A nanobody against an SCP2 domain: which substitutions help, and why

The target is an SCP2 domain-containing protein from Alphaproteobacteria, and the chain used here may be only one domain of it. SCP2 domains are best known for holding lipids in a greasy internal cavity.

Target sequence: MRQTEIVTATDLLLAAAAGAFRKPFGAVLKIAPEGAPAIFVDGRTDPCAVAHSPPGGAPPVCVWRAGADTLLRIFQGGRALESAYLSGRLKISGDMSVMARLILESSP

The binder is a nanobody, a single antibody domain that reaches its target mainly through three loops, CDR1, CDR2 and CDR3.

Starting nanobody sequence: QVQLQESGGGLVQAGGSLRLSCAASGSISRNSLMTWYRQAPGKQREWVATMDNDGDTDYASSVEGRFTLSRDNAKNTVYLQMNSLKPEDTAVYYCNLAGVTGQYWGQGTQVTVSS

Computed backbone of the complex, before any changes:
Amino acid sequence: MRQTEIVTATDLLLAAAAGAFRKPFGAVLKIAPEGAPAIFVDGRTDPCAVAHSPPGGAPPVCVWRAGADTLLRIFQGGRALESAYLSGRLKISGDMSVMARLILESSP
Amino acid sequence: QVQLQESGGGLVQAGGSLRLSCAASGSISRNSLMTWYRQAPGKQREWVATMDNDGDTDYASSVEGRFTLSRDNAKNTVYLQMNSLKPEDTAVYYCNLAGVTGQYWGQGTQVTVSS
Repeated sequence: MRQTEIVTATDLLLAAAAGAFRKPFGAVLKIAPEGAPAIFVDGRTDPCAVAHSPPGGAPPVCVWRAGADTLLRIFQGGRALESAYLSGRLKISGDMSVMARLILESSP
Repeated sequence: QVQLQESGGGLVQAGGSLRLSCAASGSISRNSLMTWYRQAPGKQREWVATMDNDGDTDYASSVEGRFTLSRDNAKNTVYLQMNSLKPEDTAVYYCNLAGVTGQYWGQGTQVTVSS
């Protein structure tokens, strides 16, 4: 697997996540796309910081697993998050109270 | 209801190894995260490593490549293998279980690395 291909696919998901996670939610969320590097959303800051490395000093307390297409739909907002979870396309581990605090926004 | 007990701490020379254990009693949900933290005197508690129920692991940059998480599901136990230990790794190590019903903490185990 070539470095350039990983960076390009990773950059697409990272940019979409950065657009969706605008509001703080008091925790670190790990997003684990199938077949791509993990994304960490530091929801303790305003705006949220999004990166491929865990934030310094803080573990993820909630983990999402889904396919890349499912995640991109979730990052568009609306009911896609609830739909993906109820259908099993999104699997969630850890502290579920994070889900009650999330507000996902469309990219401005 | 979950109770956690750490063990395996001790005194070791720099460059040495220790394996910490975190044994859980009670029912653990499949969606729980198991995290090791450490706290040195006078410092804030610091994240070390996290394992989810599927076995995926994440490590703090200060320990990546030196520490390895593993588990024995039959014993409800998570292990932290600590290799190439440095004096900076000296701390009380705590395990934490985070899940639907909240968080549970162990009592901690002391690790001391002499130069």

Residues in both chains are numbered sequentially along the sequences shown, not by an antibody scheme. No laboratory measurement stands behind what follows: the structures and the binding outcomes are all computed.

The site on the target combines three kinds of surface. Two basic residues, K30 and R65, supply positive charge. Around them is a greasy area made of F40, V61 and V63 with the loop residues P54, A58, P59 and P60. Along one side runs the stretch from I92 to M96, which offers both backbone and side chains.

The starting nanobody addresses all three. In CDR2, its D52, D54 and D56 form salt bridges with the target's R65, and D58 does the same with K30 while also touching F40. In CDR1, L33 sits against V61, V63 and G94, while N31 touches S93 and makes a backbone-to-backbone hydrogen bond with G94. The framework residue W47 covers P54, A58, P59 and P60. This design is the first baseline, and each new design is compared with the best one so far.

With D56N applied, binding to the target is presumably maintained, and the baseline stays as it is. D56 is one of three CDR2 acids bridging to the target's R65. The asparagine is similar in size but uncharged, and it makes only slight contact with that arginine. The likely reason the loss is tolerated is that D52 and D54 still supply negative charge there.

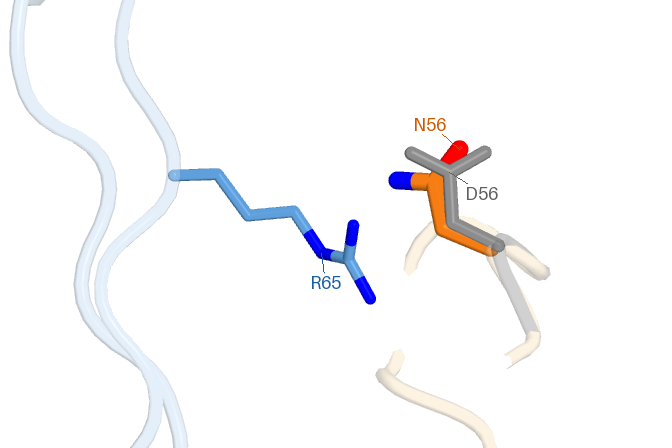
Close-up of D56N, the old binder laid onto the new pose, with the old side chain in gray, the new one in orange and the target's R65 in blue. Here and below, any dashes link polar atoms that lie close in one sampled model; the discussion ignores those that don't recur across predictions.

If D56Y is introduced, the predicted verdict for binding will be impairment, so the baseline is kept. The same salt bridge to R65 is at stake, but this time the model settles on no pose it trusts, and the tyrosine's contacts can't be read. Since asparagine also lacks the charge and is tolerated, charge alone doesn't account for the drop; the bulk of the ring is a plausible cause.

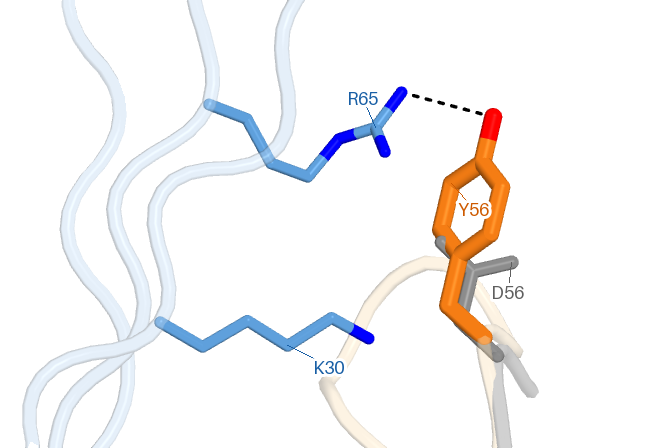
Close-up of D56Y, with the target's K30 and R65 drawn.

Basically, T35G together with Y59D is predicted to push binding downward, and neither is carried forward. In the baseline both residues are peripheral: T35, in CDR1, grazes the target's P59, and Y59, at the end of CDR2, grazes P54. The new pose is too uncertain to show what replaces these contacts. Both substitutions remove side-chain bulk near prolines, which may matter, but the pair doesn't reveal which one does the harm.

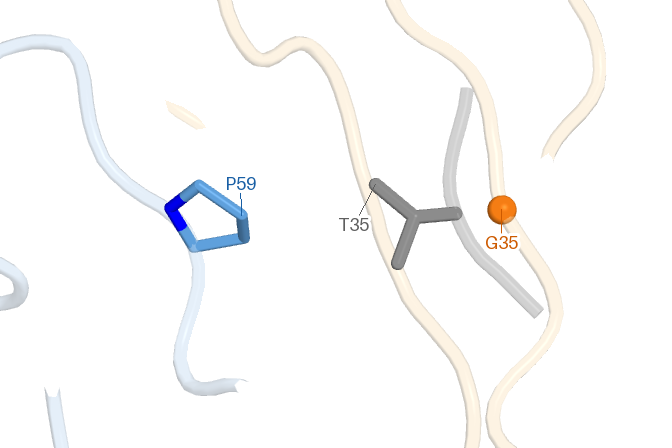
Close-up of T35G, the variant laid onto the earlier design's pose, with the target's P59 drawn.

With L33V, D52Q and D56N applied, binding to the target is presumably reduced, and by a large margin; the baseline stands. L33 fills a greasy spot against the target's V61 and V63, and D52 and D56 both bridge to R65. The modelled pose is unreliable, so there are no new contacts to compare. D56N was tolerated alone, so suspicion falls on the shorter valine, the uncharged glutamine, or the combined loss of two acids facing R65. The design can't separate them.

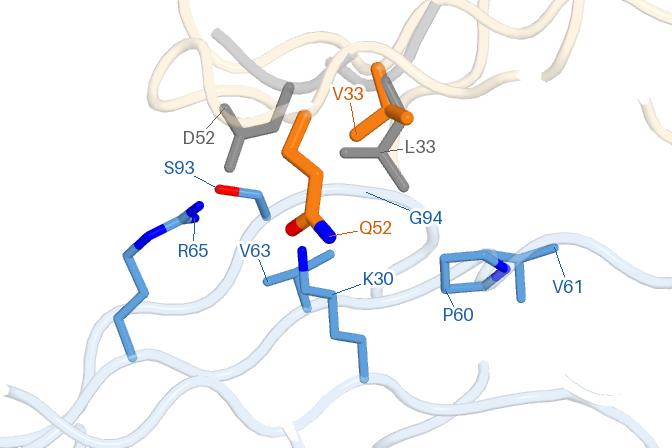
Close-up of L33V and D52Q, the variant laid onto the earlier design's pose, with the target's K30, P60, V61, V63, R65, S93 and G94 drawn.

If L33F, D52S and D54N are introduced, the verdict for binding will again be a computed impairment, and a large one. The baseline doesn't change. Here position 33 gains bulk instead of losing it, while two of the three acids facing the target's R65 become neutral. Once more no dependable pose emerges. The loss of two negative charges opposite an arginine is a reasonable suspect, though the phenylalanine may contribute as well.

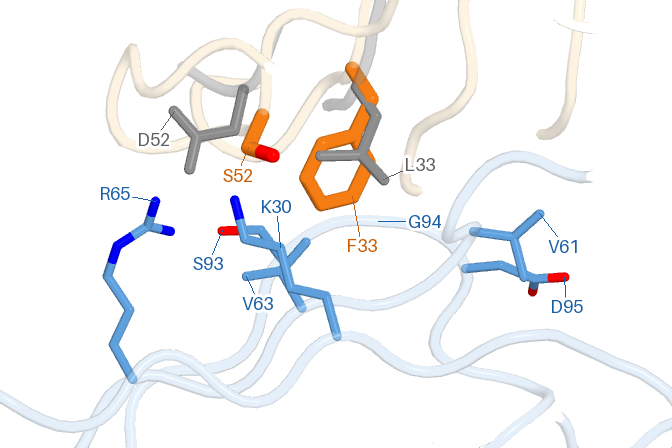
Close-up of L33F and D52S, the variant laid onto the earlier design's pose, with the target's K30, V61, V63, R65, S93, G94 and D95 drawn.

Basically, the trio N31Q, L33D and D56W is expected to push binding downward, and far, so the baseline is retained. N31 touches the target's S93 and bonds to G94 through its backbone, L33 lies on the valines, and D56 bridges to R65. The prediction gives no trustworthy placement for the new side chains. A charged aspartate facing V61 and V63 is the clearest chemical mismatch, but the three changes arrive together and none can be blamed alone.

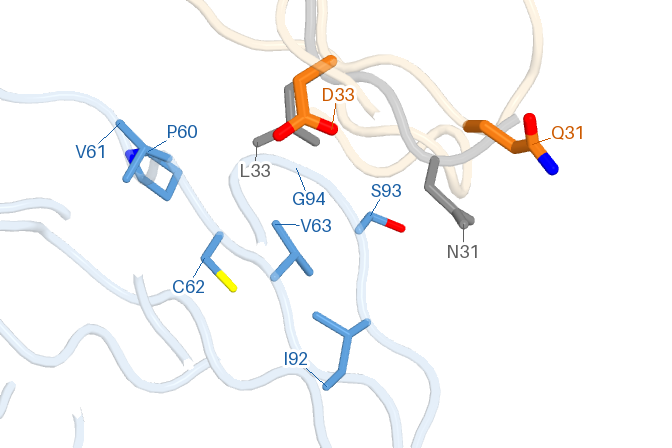
Close-up of L33D and N31Q, the variant laid onto the earlier design's pose, with the target's P60, V61, C62, V63, I92, S93 and G94 drawn.

With Y59R applied, binding to the target is presumably maintained, and the baseline remains. Y59 only grazes the target's P54, and the arginine that replaces it finds no lasting contact at all. A side chain that contributes so little can probably be exchanged at little cost. This also makes the loss of the tyrosine itself a less likely explanation for the poor showing of T35G with Y59D, although an aspartate is not an arginine.

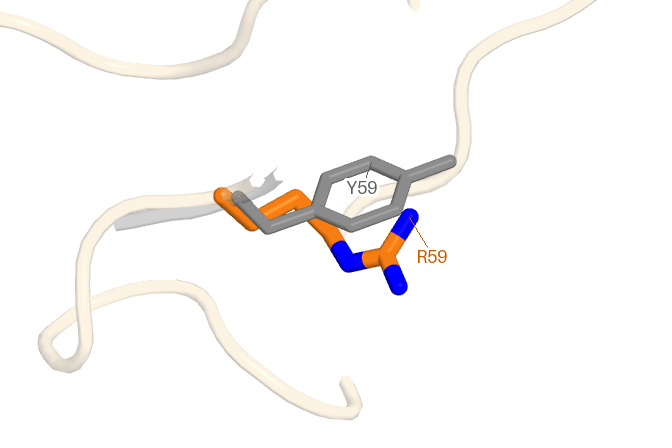
Close-up of Y59R, where no target residue is close enough to be drawn.

If T35P is introduced, the modelled verdict for binding will be impairment, and the baseline is kept. T35 has only a light contact with the target's P59, and the pose with proline is not reliable enough to read. Such a small contact doesn't explain the result well. Proline restricts the backbone, so a disturbed CDR1 is one possibility. Glycine, seen earlier alongside Y59D, also fared worse here.

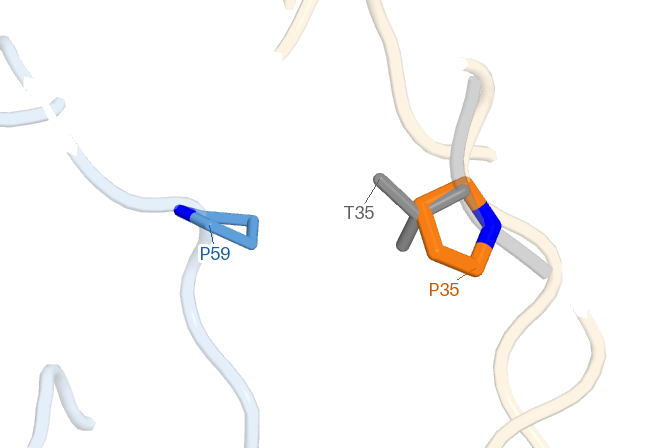
Close-up of T35P, with the target's P59 drawn.

Basically, D54Y combined with V100F is predicted to push binding upward, by a large margin, and this design becomes the new baseline. D54 gives up its salt bridge with the target's R65, but the tyrosine still lies against that arginine. In CDR3, V100 had only slight contact with G94 and M96, whereas F100 reaches I92, S93 and M96. N31 loses its side-chain contact with S93. The broader greasy contact made by F100 is a likely source of the gain, but the two substitutions came together and the credit can't be divided.

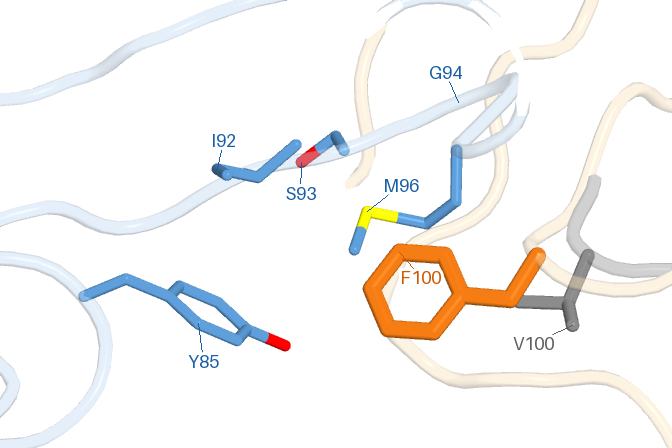
Close-up of V100F, with the target's Y85, I92, S93, G94 and M96 drawn.

With N53P applied, binding to the target is presumably enhanced, and the proline joins the baseline. N53, in CDR2, makes a hydrogen bond to the target's S93. P53 gives up that bond and rests against the same serine instead. On contacts alone this looks like an even trade at best. The gain may come from proline's stiffness holding the loop in a suitable shape, which the contacts can't confirm.

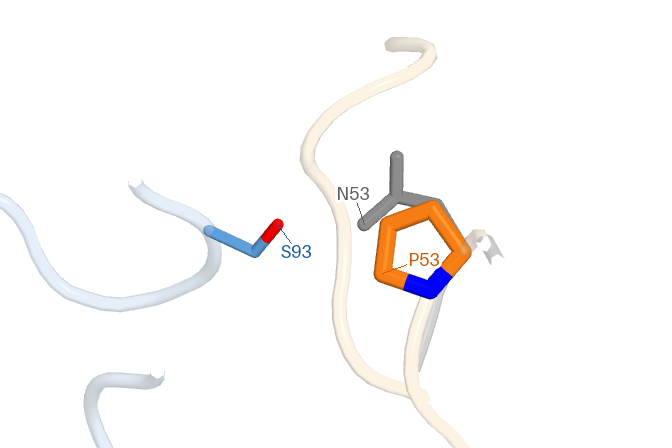
Close-up of N53P, with the target's S93 drawn.

If P53S and Y54H are introduced, the verdict for binding will be impairment, with a large predicted loss, so the baseline keeps its proline and tyrosine. The contacts suggest nothing of the kind. S53 forms a hydrogen bond to the target's S93, H54 still lies against R65, and N31 regains its contact with S93. Serine is small and flexible where proline is rigid, so a looser loop is one guess, but the interface itself doesn't explain the drop.

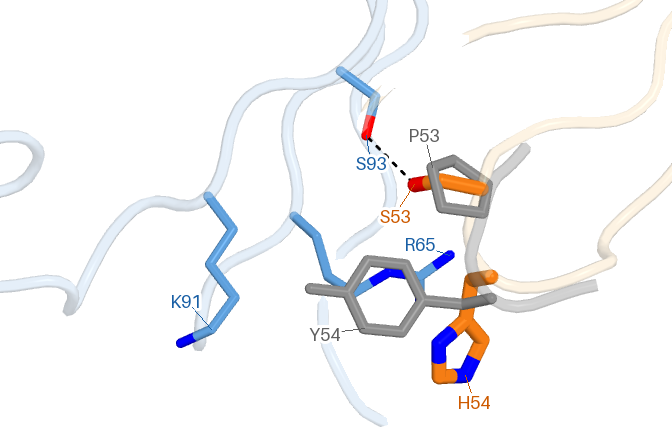
Close-up of Y54H and P53S, with the target's R65, K91 and S93 drawn.

Basically, Y54H paired with F100W is expected to push binding nowhere, and the baseline is unchanged. H54 keeps the contact with the target's R65. W100 keeps the one with M96 and adds a side-chain hydrogen bond to the backbone of I92. One flat aromatic side chain replaces another at both positions, which probably explains the even result. It also hints that P53S was the costlier half of the previous pair, though a gain from F100W could be hiding a loss from Y54H.

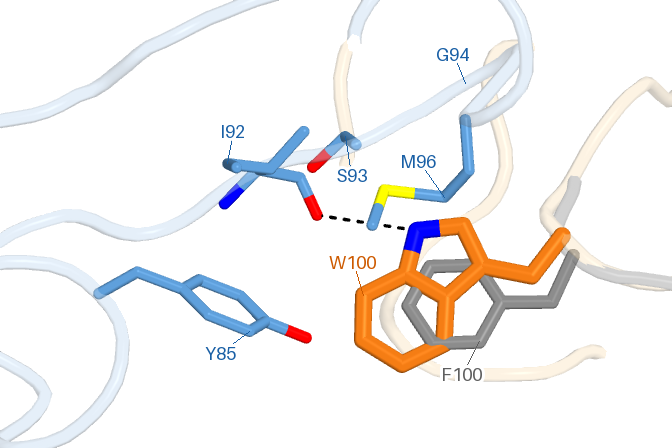
Close-up of F100W, with the target's Y85, I92, S93, G94 and M96 drawn.

With N31F applied, binding to the target is presumably reduced, and heavily; the baseline keeps its asparagine. The backbone hydrogen bond between position 31 and the target's G94 survives, since it doesn't depend on the side chain. The phenylalanine gains no contact of its own, and W47 loses its hold on P60. A large greasy side chain that finds no partner is a poor exchange for a small polar one, though these modest changes hardly account for so large a drop.

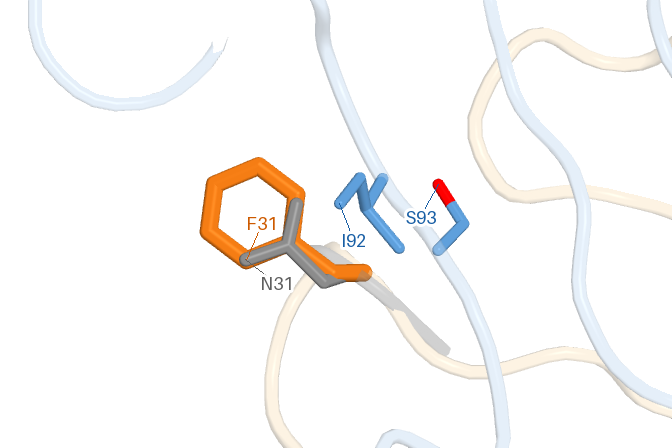
Close-up of N31F, with the target's I92 and S93 drawn.

If A98L, G102T and Q103E are introduced, the predicted verdict for binding will be improvement, and all three enter the baseline. In CDR3, A98 only grazes the target's G94, while L98 reaches V61 and D95. Positions 102 and 103 have no steady contact with the target before or after. F100 also gains backbone hydrogen bonds with G94 and M96. The larger greasy side chain at 98 is the most visible reason for the gain, but the other two substitutions could be helping to shape the loop.

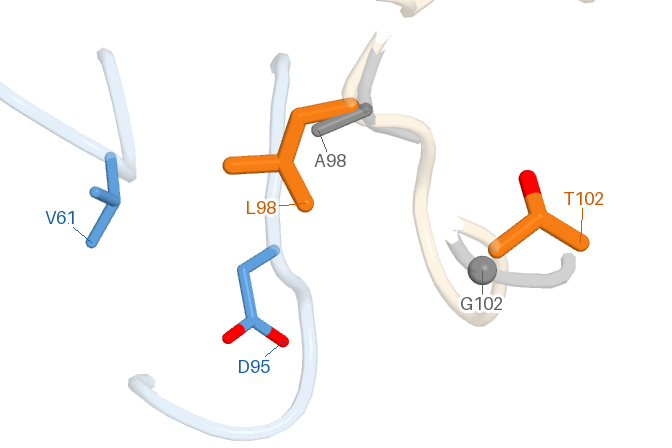
Close-up of A98L and G102T, with the target's V61 and D95 drawn.

Basically, G99Y along with F100H is predicted to push binding downward, and the baseline is kept. Y99 does no more than graze the target's G94, much as the glycine did. H100 keeps the backbone bonds with G94 and M96 and still touches M96, but its contacts with I92 and S93 are gone. T101 picks up a contact with S97, which evidently doesn't compensate. Histidine is smaller and more polar than phenylalanine, a likely reason for the weaker fit, though the tyrosine may share the blame.

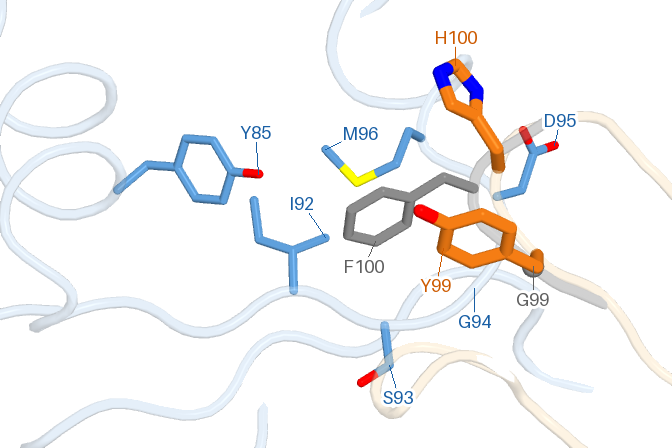
Close-up of F100H and G99Y, with the target's Y85, I92, S93, G94, D95 and M96 drawn.

With D52E and D58W applied, binding to the target is presumably reduced, by a large margin, and the baseline stands. E52 keeps the salt bridge with the target's R65 and adds one with K30, where D56 now forms one too. W58 touches K30 and P60 but gives up the salt bridge and the contact with F40. Meanwhile T35 loses P59, and W47 loses P54 and P60. The added salt bridges don't make up for this; bulk at position 58 crowding its greasy neighbors is a plausible cause.

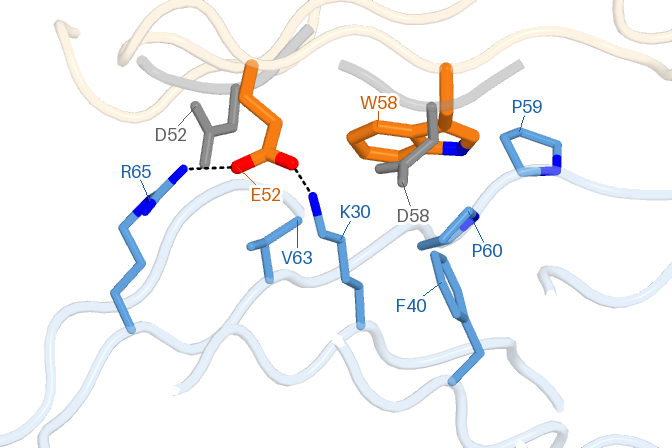
Close-up of D58W and D52E, with the target's K30, F40, P59, P60, V63 and R65 drawn.

The overall best is therefore the baseline that combines D54Y, V100F, N53P, A98L, G102T and Q103E, predicted to bind far better than the starting nanobody.

Final nanobody sequence: QVQLQESGGGLVQAGGSLRLSCAASGSISRNSLMTWYRQAPGKQREWVATMDPYGDTDYASSVEGRFTLSRDNAKNTVYLQMNSLKPEDTAVYYCNLLGFTTEYWGQGTQVTVSS

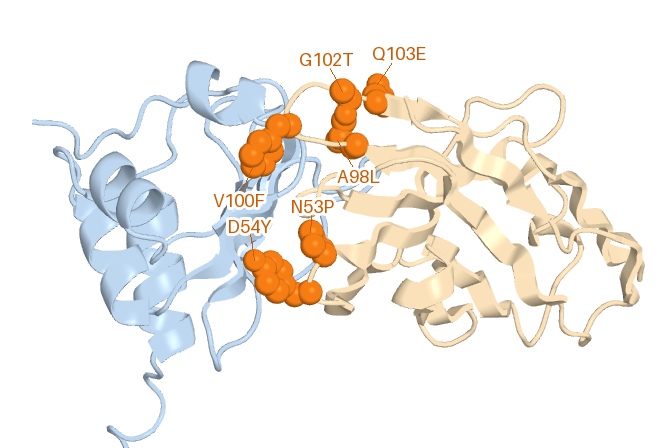
The whole final complex, with the target in pale blue, the binder in pale orange and the side chains that differ from the start shown as orange spheres.

For this target, the predictions favor a binder that matches each of the three surfaces with its own chemistry. Opposite R65 and K30 they favor acids at 52, 56 and 58. Position 56 tolerates asparagine but not tyrosine, while the evidence at 52 and 58 comes only from combined substitutions. Position 54 needs no charge in this setting: a tyrosine lying against R65 is part of the best design, and histidine is tolerated beside F100W.

Over the greasy patch, L33 and W47 are best left alone. Valine, phenylalanine and aspartate at 33 all appear in designs that fare far worse, though never by themselves, and W47 was never varied. T35 is also worth keeping, since proline there is unfavorable and glycine appears in a losing pair. Leucine at 98 adds contact with V61 and D95 in a design that improves.

Along I92 to M96, the predictions favor a large aromatic side chain at 100, phenylalanine or perhaps tryptophan, over the smaller valine or the more polar histidine, with the caution that each was tested alongside another change. Proline suits position 53, and asparagine suits 31, where phenylalanine is costly. What to avoid is bulk that finds no partner, charge placed against the valines, and the removal of several CDR2 acids at once. A new hydrogen bond or salt bridge is not enough to recommend a substitution if the surrounding contacts, or the shape of the loop, may suffer for it.